Changes to a minibinder against an archaeal cupin domain

The target was a cupin type-2 domain-containing protein from a Candidatus Bathyarchaeota archaeon.

Target sequence: MTKLGIQVIEPETVIATDGVEDAVIDSVSNGATDTRGLSISVVRFPRGIRRPWSSHPQDQYAWIISGTGVIASEDGEVKLTSGTLVFIPANTMHQHGASYEAAMTQLSIIGGDKPRDTRLSFF

Starting minibinder: METVWFVIDLDKPDKGKAFVFNDDRELIAEEELSKEKIKKLLKLIEKVEEGKEKEVEFEGRRVLIRWRVFPSVVSRDPLIRFIILD

Here is the predicted structure of the unmutated complex.
Amino acid sequence: MTKLGIQVIEPETVIATDGVEDAVIDSVSNGATDTRGLSISVVRFPRGIRRPWSSHPQDQYAWIISGTGVIASEDGEVKLTSGTLVFIPANTMHQHGASYEAAMTQLSIIGGDKPRDTRLSFF
Amino acid sequence: METVWFVIDLDKPDKGKAFVFNDDRELIAEEELSKEKIKKLLKLIEKVEEGKEKEVEFEGRRVLIRWRVFPSVVSRDPLIRFIILD
Repeated sequence: MTKLGIQVIEPETVIATDGVEDAVIDSVSNGATDTRGLSISVVRFPRGIRRPWSSHPQDQYAWIISGTGVIASEDGEVKLTSGTLVFIPANTMHQHGASYEAAMTQLSIIGGDKPRDTRLSFF
Repeated sequence: METVWFVIDLDKPDKGKAFVFNDDRELIAEEELSKEKIKKLLKLIEKVEEGKEKEVEFEGRRVLIRWRVFPSVVSRDPLIRFIILD
């Protein structure tokens, strides 16, 4: 509604179903199911853990809450200290992770999602 | 020209993904790779030096391939790029 009051949102913890060494994701708002919202999550990476390389059609900001992060692109990787804000443009192949030195926690903000057509084959 | 990126874990090569980009570098598709496709891709990169670009044929298509391995604590993740030449 156009007159919504201030809301305090507690994150819901979403744990990867089969990954012992995967990052733990606390979803605050799931833009994939929210037609107009942002996808906002707190992601916790154990020391040295990286997520698979990915790309998506939305812009992403990641704020490093604690620890030492790593962000990689096809051009190489960069270490990120806490308090750093990272901008990842839409359609960029990238990889998030924690450094070998420390676990890392980040706040991830991804713009609103649209369903993607997954039926393309070029083979 | 379309571009496809393949992400495969060399240490656990039973899952992988393809990311398909159009001529405007927009992501238009993402699909899971079968074990059979992964085996074909891994055999293909054996013919190409890491970091070098080479024209090859793959499943009836002419492609320009490059691949690189990115290390992580638990895996080695090759990132394989096809540029479709058609």

All structures and changes in binding described here were predicted by computation, and none was measured.

Mutant 1. With F19L applied, binding to the target was presumably much reduced. In the starting design, F19 on the binder's second strand lay against target S54, S55 and M93. With leucine there, the complex could no longer be modelled reliably. Leucine is also hydrophobic, so the loss suggested that this patch needed the breadth or flatness of the phenyl ring. The starting design remained the working design.

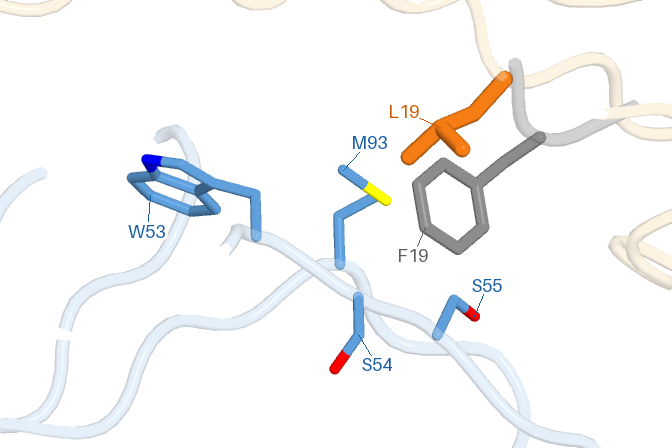
F19L beside target W53, S54, S55 and M93, with the old side chain in gray, the new one in orange and target residues in blue. Here and below, any dashes link polar atoms that lie close in one sampled model; some don't hold up in repeat predictions, and the text doesn't count them.

Mutant 2. Relative to the working design, F19K, F21L and F70V together greatly weakened the predicted association. Binder F19 and its strand neighbor F21 had covered target S54, S55, N91 and M93, while F70 on the fifth strand had rested on target W53. No dependable binding arrangement emerged. Three aromatic rings had gone at once, so their separate contributions could not be told apart.

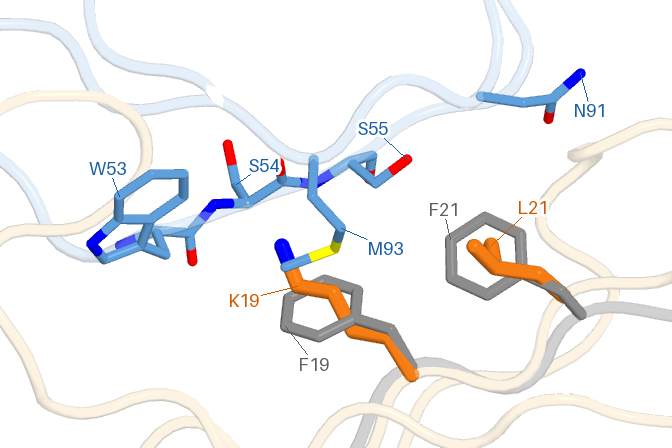
F19K and F21L, overlaid on the earlier design's pose, near target W53, S54, S55, N91 and M93.

Mutant 3. The K12G mutant was compared with the working design, and its predicted binding was judged far worse. K12 sat in a binder loop and had no lasting contact with the target, yet the mutant could not be placed with confidence. The contacts did not explain this. Glycine's extra backbone freedom may have unsettled the loop.

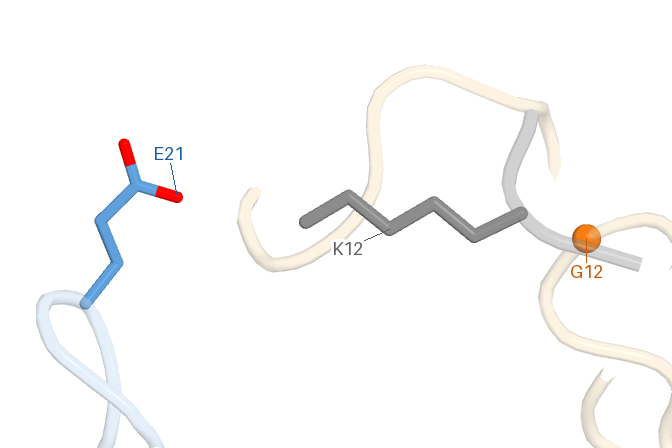
K12G, overlaid on the earlier design's pose, with target E21.

Mutant 4. With F19H, the binder was expected to bind much less tightly. Histidine kept a flat ring where F19 had met target S54, S55 and M93, but no reliable complex formed in the model. Its ring is smaller and more polar. Taken with the leucine result, this implied that the site favored size, flatness and nonpolar character together.

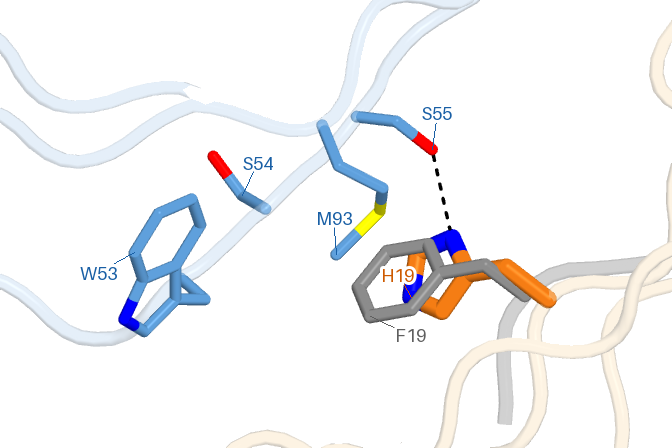
F19H with target W53, S54, S55 and M93.

Mutant 5. For F19M, V20I and E30Q, the predicted call was far worse. Binder V20, on the second strand, had only grazed target L120 and F122, and E30 on the third had formed a salt bridge with target R116. The mutant lacked both that charge and the ring at position 19, and its placement was uncertain. Flexible methionine may have been a poor substitute for phenylalanine, though the changes were not separated.

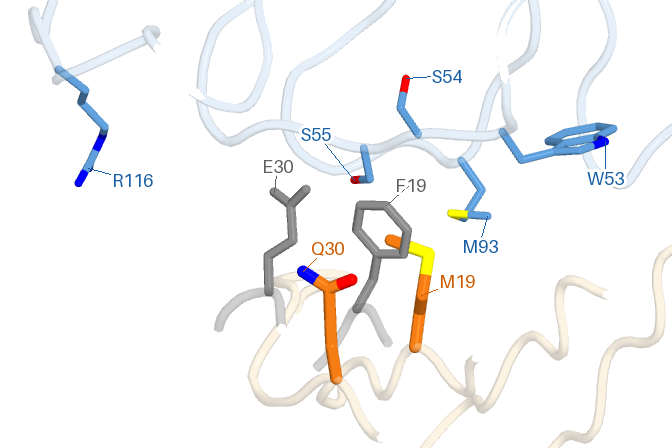
F19M and E30Q with target W53, S54, S55, M93 and R116.

Mutant 6. With D77P applied, binding was presumably reduced. D77, on the binder's sixth strand, had brushed target Q95, and proline made no consistent contact. Binder R81 gained a salt bridge to target E74, but the bridge from binder E30 to target R116 disappeared, as did the packing of binder F58 and F82 on target F123. Proline lacks a backbone NH and restricts the chain, so a distorted strand could have caused these distant effects.

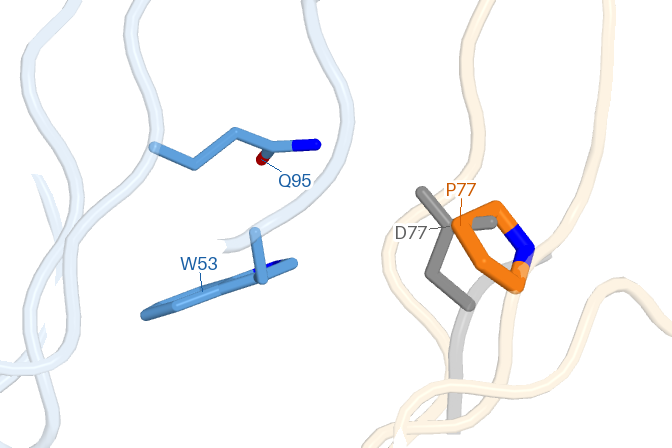
D77P with target W53 and Q95.

Mutant 7. Relative to the working design, E2D, V7I and E30R sharply weakened the modelled association. Binder E2, in a loop, had no regular partner, V7 on the first strand had lain against target W53, and E30 had paired with target R116. No trustworthy complex was obtained. Arginine could have turned that attraction into repulsion, and isoleucine could have crowded the tryptophan, but neither effect was isolated.

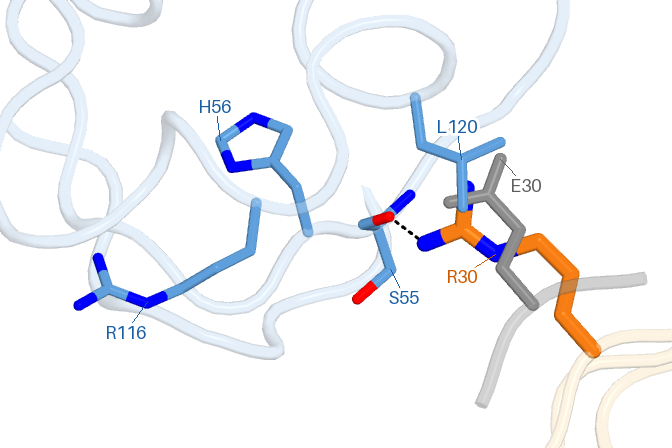
E30R with target S55, H56, R116 and L120.

Mutant 8. The mutant carrying F21M and R61M was set against the working design, and its predicted binding was judged worse. Binder F21 had spanned target S55, N91 and M93, whereas R61 on the fifth strand had only skimmed target F122 and F123. The mutant had no well-defined position on the target. Loss of the ring seemed the likelier cause, given its fuller contact, although R61M may have contributed.

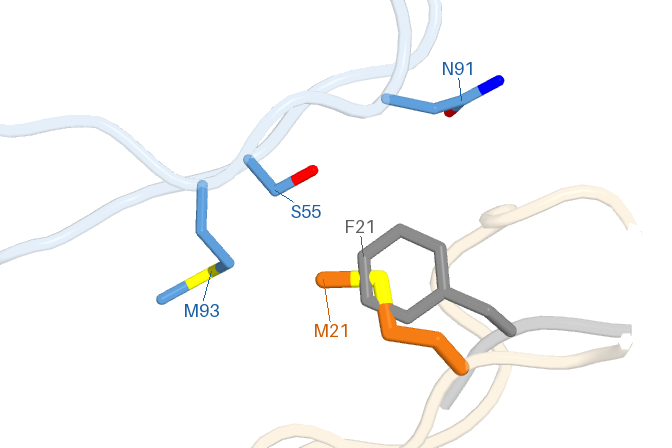
F21M with target S55, N91 and M93.

Mutant 9. With F19D, R25K and K37T, the binder was expected to bind far less tightly. Binder R25, in a loop, and K37, on the first helix, had made only marginal contact with target N91 and F123, respectively. Aspartate put a short, charged group where F19 had covered target S54, S55 and M93, and no reliable complex was found. F19D was the main suspect, since burying a charge is costly and milder replacements there had already fared badly.

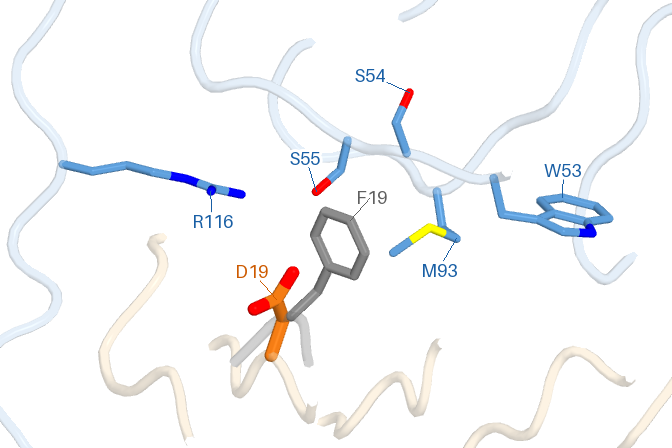
F19D with target W53, S54, S55, M93 and R116.

Mutant 10. For R25K, R68K and V74Q, the predicted call was better. In a binder loop, V74 had only just reached target I49. The longer glutamine packed against target V20 and I49 and hydrogen-bonded to the backbone of target R50, which valine's side chain cannot do. Binder K25 still grazed target N91, while K68 on the fifth strand lost arginine's faint contact with target E74. Binder V4 and I84 also left target F122, and binder A29 left target L120. V74Q was the most plausible source of the gain, though it was not tested alone. All three changes entered the working design.

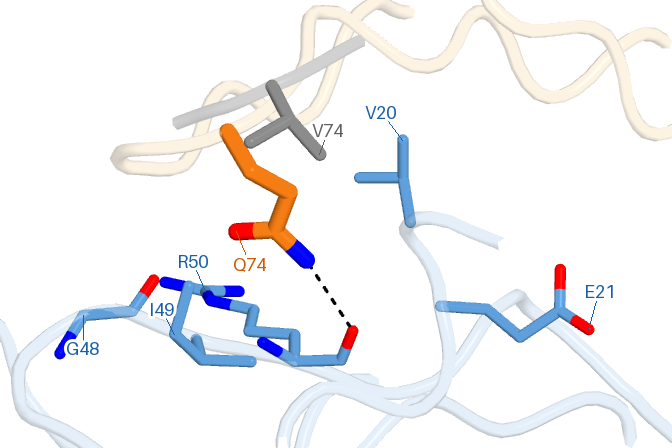
V74Q with target V20, E21, G48, I49 and R50.

Mutant 11. With W5Y and P71K applied, binding was presumably enhanced. On the binder's first strand, tyrosine kept tryptophan's packing against target E74 and M93 and added a hydrogen bond to E74, a natural partner for a phenolic hydroxyl. On the fifth strand, P71 had scarcely met target R50, whereas K71 hydrogen-bonded to it through its own backbone, perhaps helped by release from the proline ring. Binder R66 gained a salt bridge to target D75, binder F70 reached target A72 and G76, and binder L27 lost touch with target H56. Either change could have driven the gain, and both were carried forward.

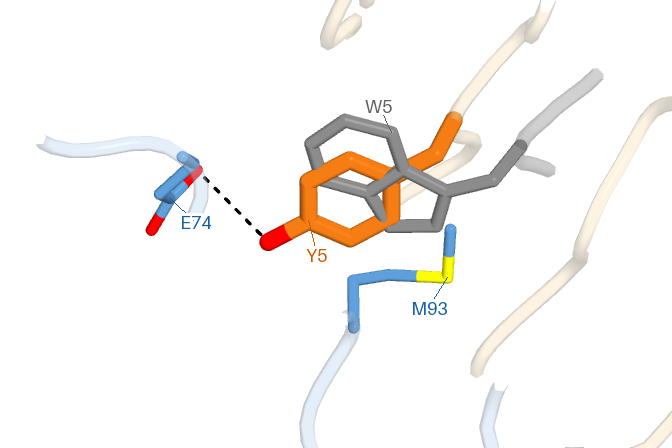
W5Y with target E74 and M93.

Mutant 12. Relative to the working design, E30R greatly weakened the predicted association. By this stage binder E30 had no persistent target contact, and arginine added a hydrogen bond to the backbone of target S55, so the contacts alone did not account for the result. A positive charge may have been unwelcome here, since this position had originally faced target R116. The change was dropped.

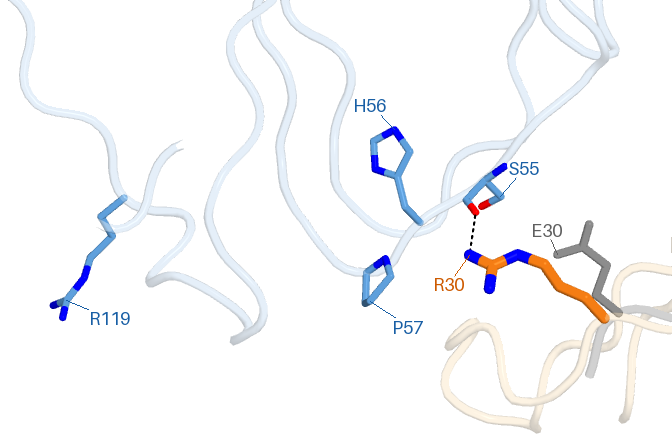
E30R with target S55, H56, P57 and R119.

Mutant 13. The V73E mutant was compared with the working design, and its predicted binding was judged worse. In its loop, binder V73 packed against target G48, I49 and Y100 and shared a main-chain hydrogen bond with G48. Glutamate kept all of these and added a bond from its backbone to Y100, while binder D77 gained one to target Q95. The cost of stripping water from a carboxylate beside a largely nonpolar patch may have outweighed the extra bonds. Valine stayed.

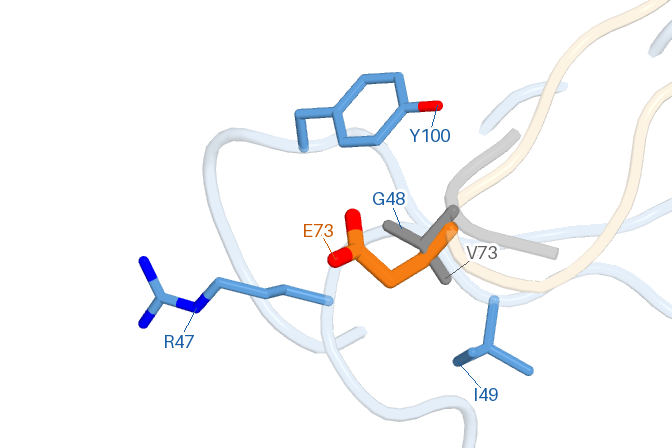
V73E with target R47, G48, I49 and Y100.

Mutant 14. With P78A, the binder was expected to bind more tightly. Neither proline nor alanine at this position on the sixth strand held any contact with the target, but the neighboring binder D77 now packed against target W53. The benefit was probably indirect, with a less constrained backbone letting the strand settle against the tryptophan. P78A joined the working design.

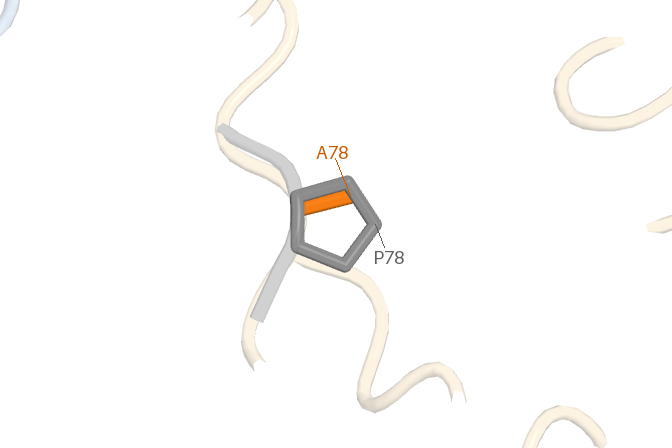
P78A, with no target residue close enough to be drawn.

Mutant 15. For V48I and V69E, the predicted call was essentially no difference. Binder positions 48, in a loop, and 69, on the fifth strand, stayed clear of the target before and after. That probably explained why an added methyl group and a new charge were tolerated together. The working design was left as it was.

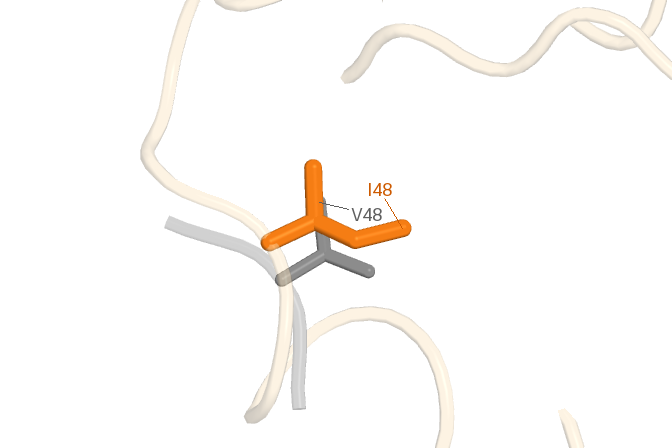
V48I, with no target residue close enough to be drawn.

Mutant 16. With F70R and Q74Y applied, binding was presumably much reduced. Binder F70 had lain across target W53, A72 and G76. Arginine kept only W53 of these and hydrogen-bonded to the backbone of target E74. Binder Y74 packed against target V20 and I49 but gave up glutamine's packing and hydrogen bond with target R50. The binder shifted, breaking the backbone bonds from its K71 to target R50 and its S72 to target Y100, and separating its K68 from target D75. Either change could have dislodged this segment, and neither was kept.

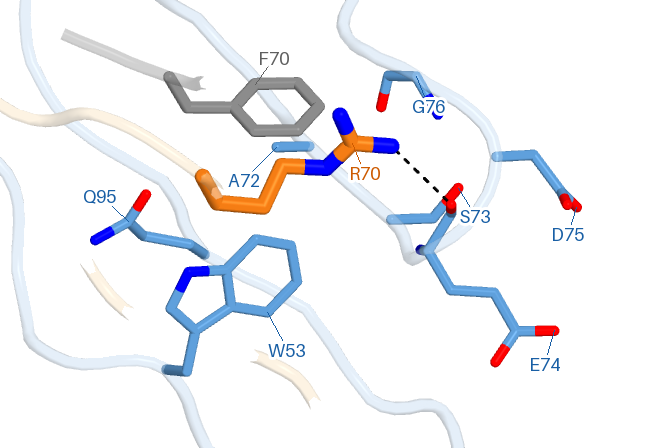
F70R with target W53, A72, S73, E74, D75, G76 and Q95.

Mutant 17. Relative to the working design, Y5E, K71R and Q74K greatly weakened the modelled association. Binder E5 still touched target M93, but set a negative charge beside target E74, where tyrosine had hydrogen-bonded. Binder R71 only brushed target R50 and Y100, without the backbone bond. Binder K74 retained target I49 and formed a salt bridge with target D22, but also lost its bond to R50. Binder F70 gained contact with target E74, and binder K68 lost target D75. Repulsion and the missing hydrogen bonds together probably outweighed the new bridge, and the mutant was set aside.

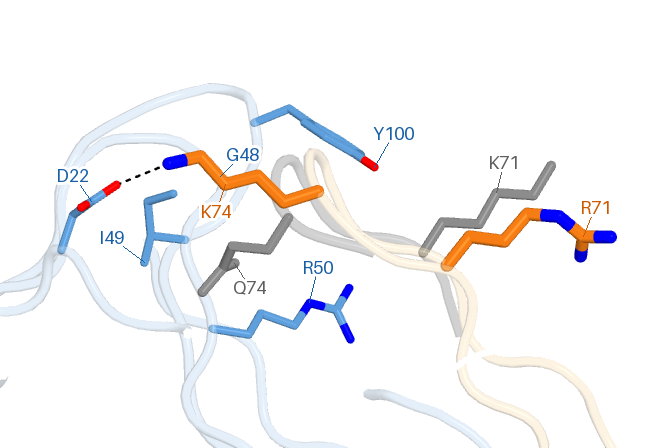
Q74K and K71R with target D22, G48, I49, R50 and Y100.

Mutant 18. The mutant carrying V7H, L27V and F70L was set against the working design, and its predicted binding was judged far worse. Binder V7 and F70 had both pressed on target W53, while L27, in a loop, had packed against target S55 and bonded to target N91 through its backbone. No credible complex remained. A polar histidine and a leucine lacking the ring may have covered W53 poorly, but the shorter valine could also have mattered.

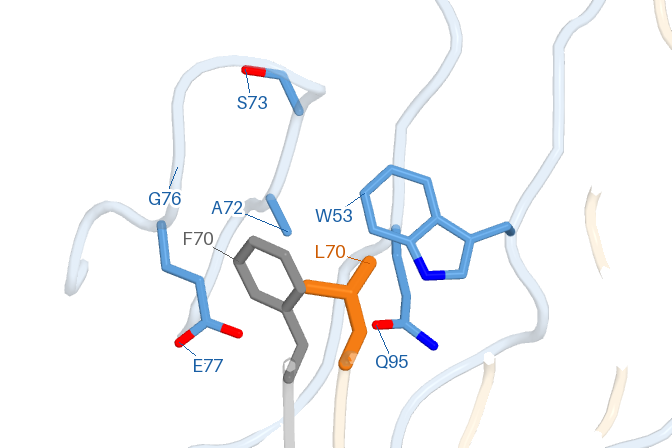
F70L with target W53, A72, S73, G76, E77 and Q95.

The best design overall was mutant 14, which carried W5Y, R25K, R68K, P71K, V74Q and P78A. It was predicted to bind far better than the starting design, and its interface was modelled with confidence.

Final sequence: METVYFVIDLDKPDKGKAFVFNDDKELIAEEELSKEKIKKLLKLIEKVEEGKEKEVEFEGRRVLIRWKVFKSVQSRDALIRFIILD

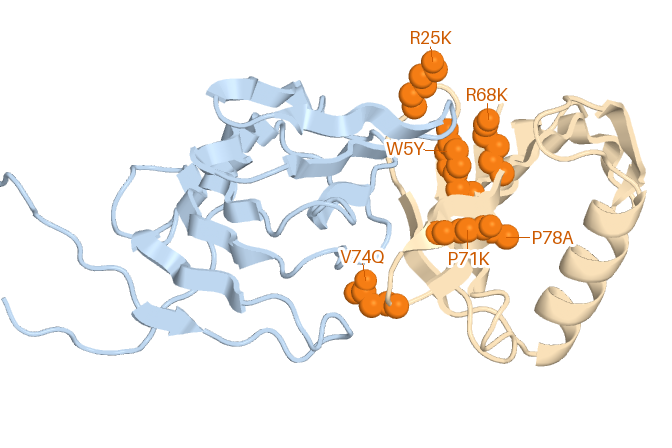
The whole final complex, with the target in pale blue, the binder in pale orange and the side chains that differ from the start as orange spheres.

The predictions favored nonpolar cover over two patches of this target. Binder F19 and F21 shared target M93 and covered the nearby S54, S55 and N91, assisted by binder L27. Binder V7, F70, D77 and L79 surrounded target W53. The case for phenylalanine was firmest at position 19, since positions 21 and 70 were only changed in combination.

Around these patches, the predictions favored well-matched polar groups. Target E74 and D75 were met by hydrogen-bond donors and positive charges from binder Y5, R66, K68 and R81. Target G48, I49, R50 and Y100 were held by binder residues 71 to 74, largely through hydrogen bonds involving backbone atoms, with a nonpolar valine at 73 and a neutral glutamine at 74. The starting contacts with target R116, L120, F122 and F123 were absent from the final interface.

The predictions disfavored glycine at binder position 12, arginine at 30, glutamate at 73, proline at 77 or 78, and probably an acid facing target E74. An added hydrogen bond or salt bridge did not ensure better predicted binding, and the favored designs added theirs while keeping the central aromatic packing intact.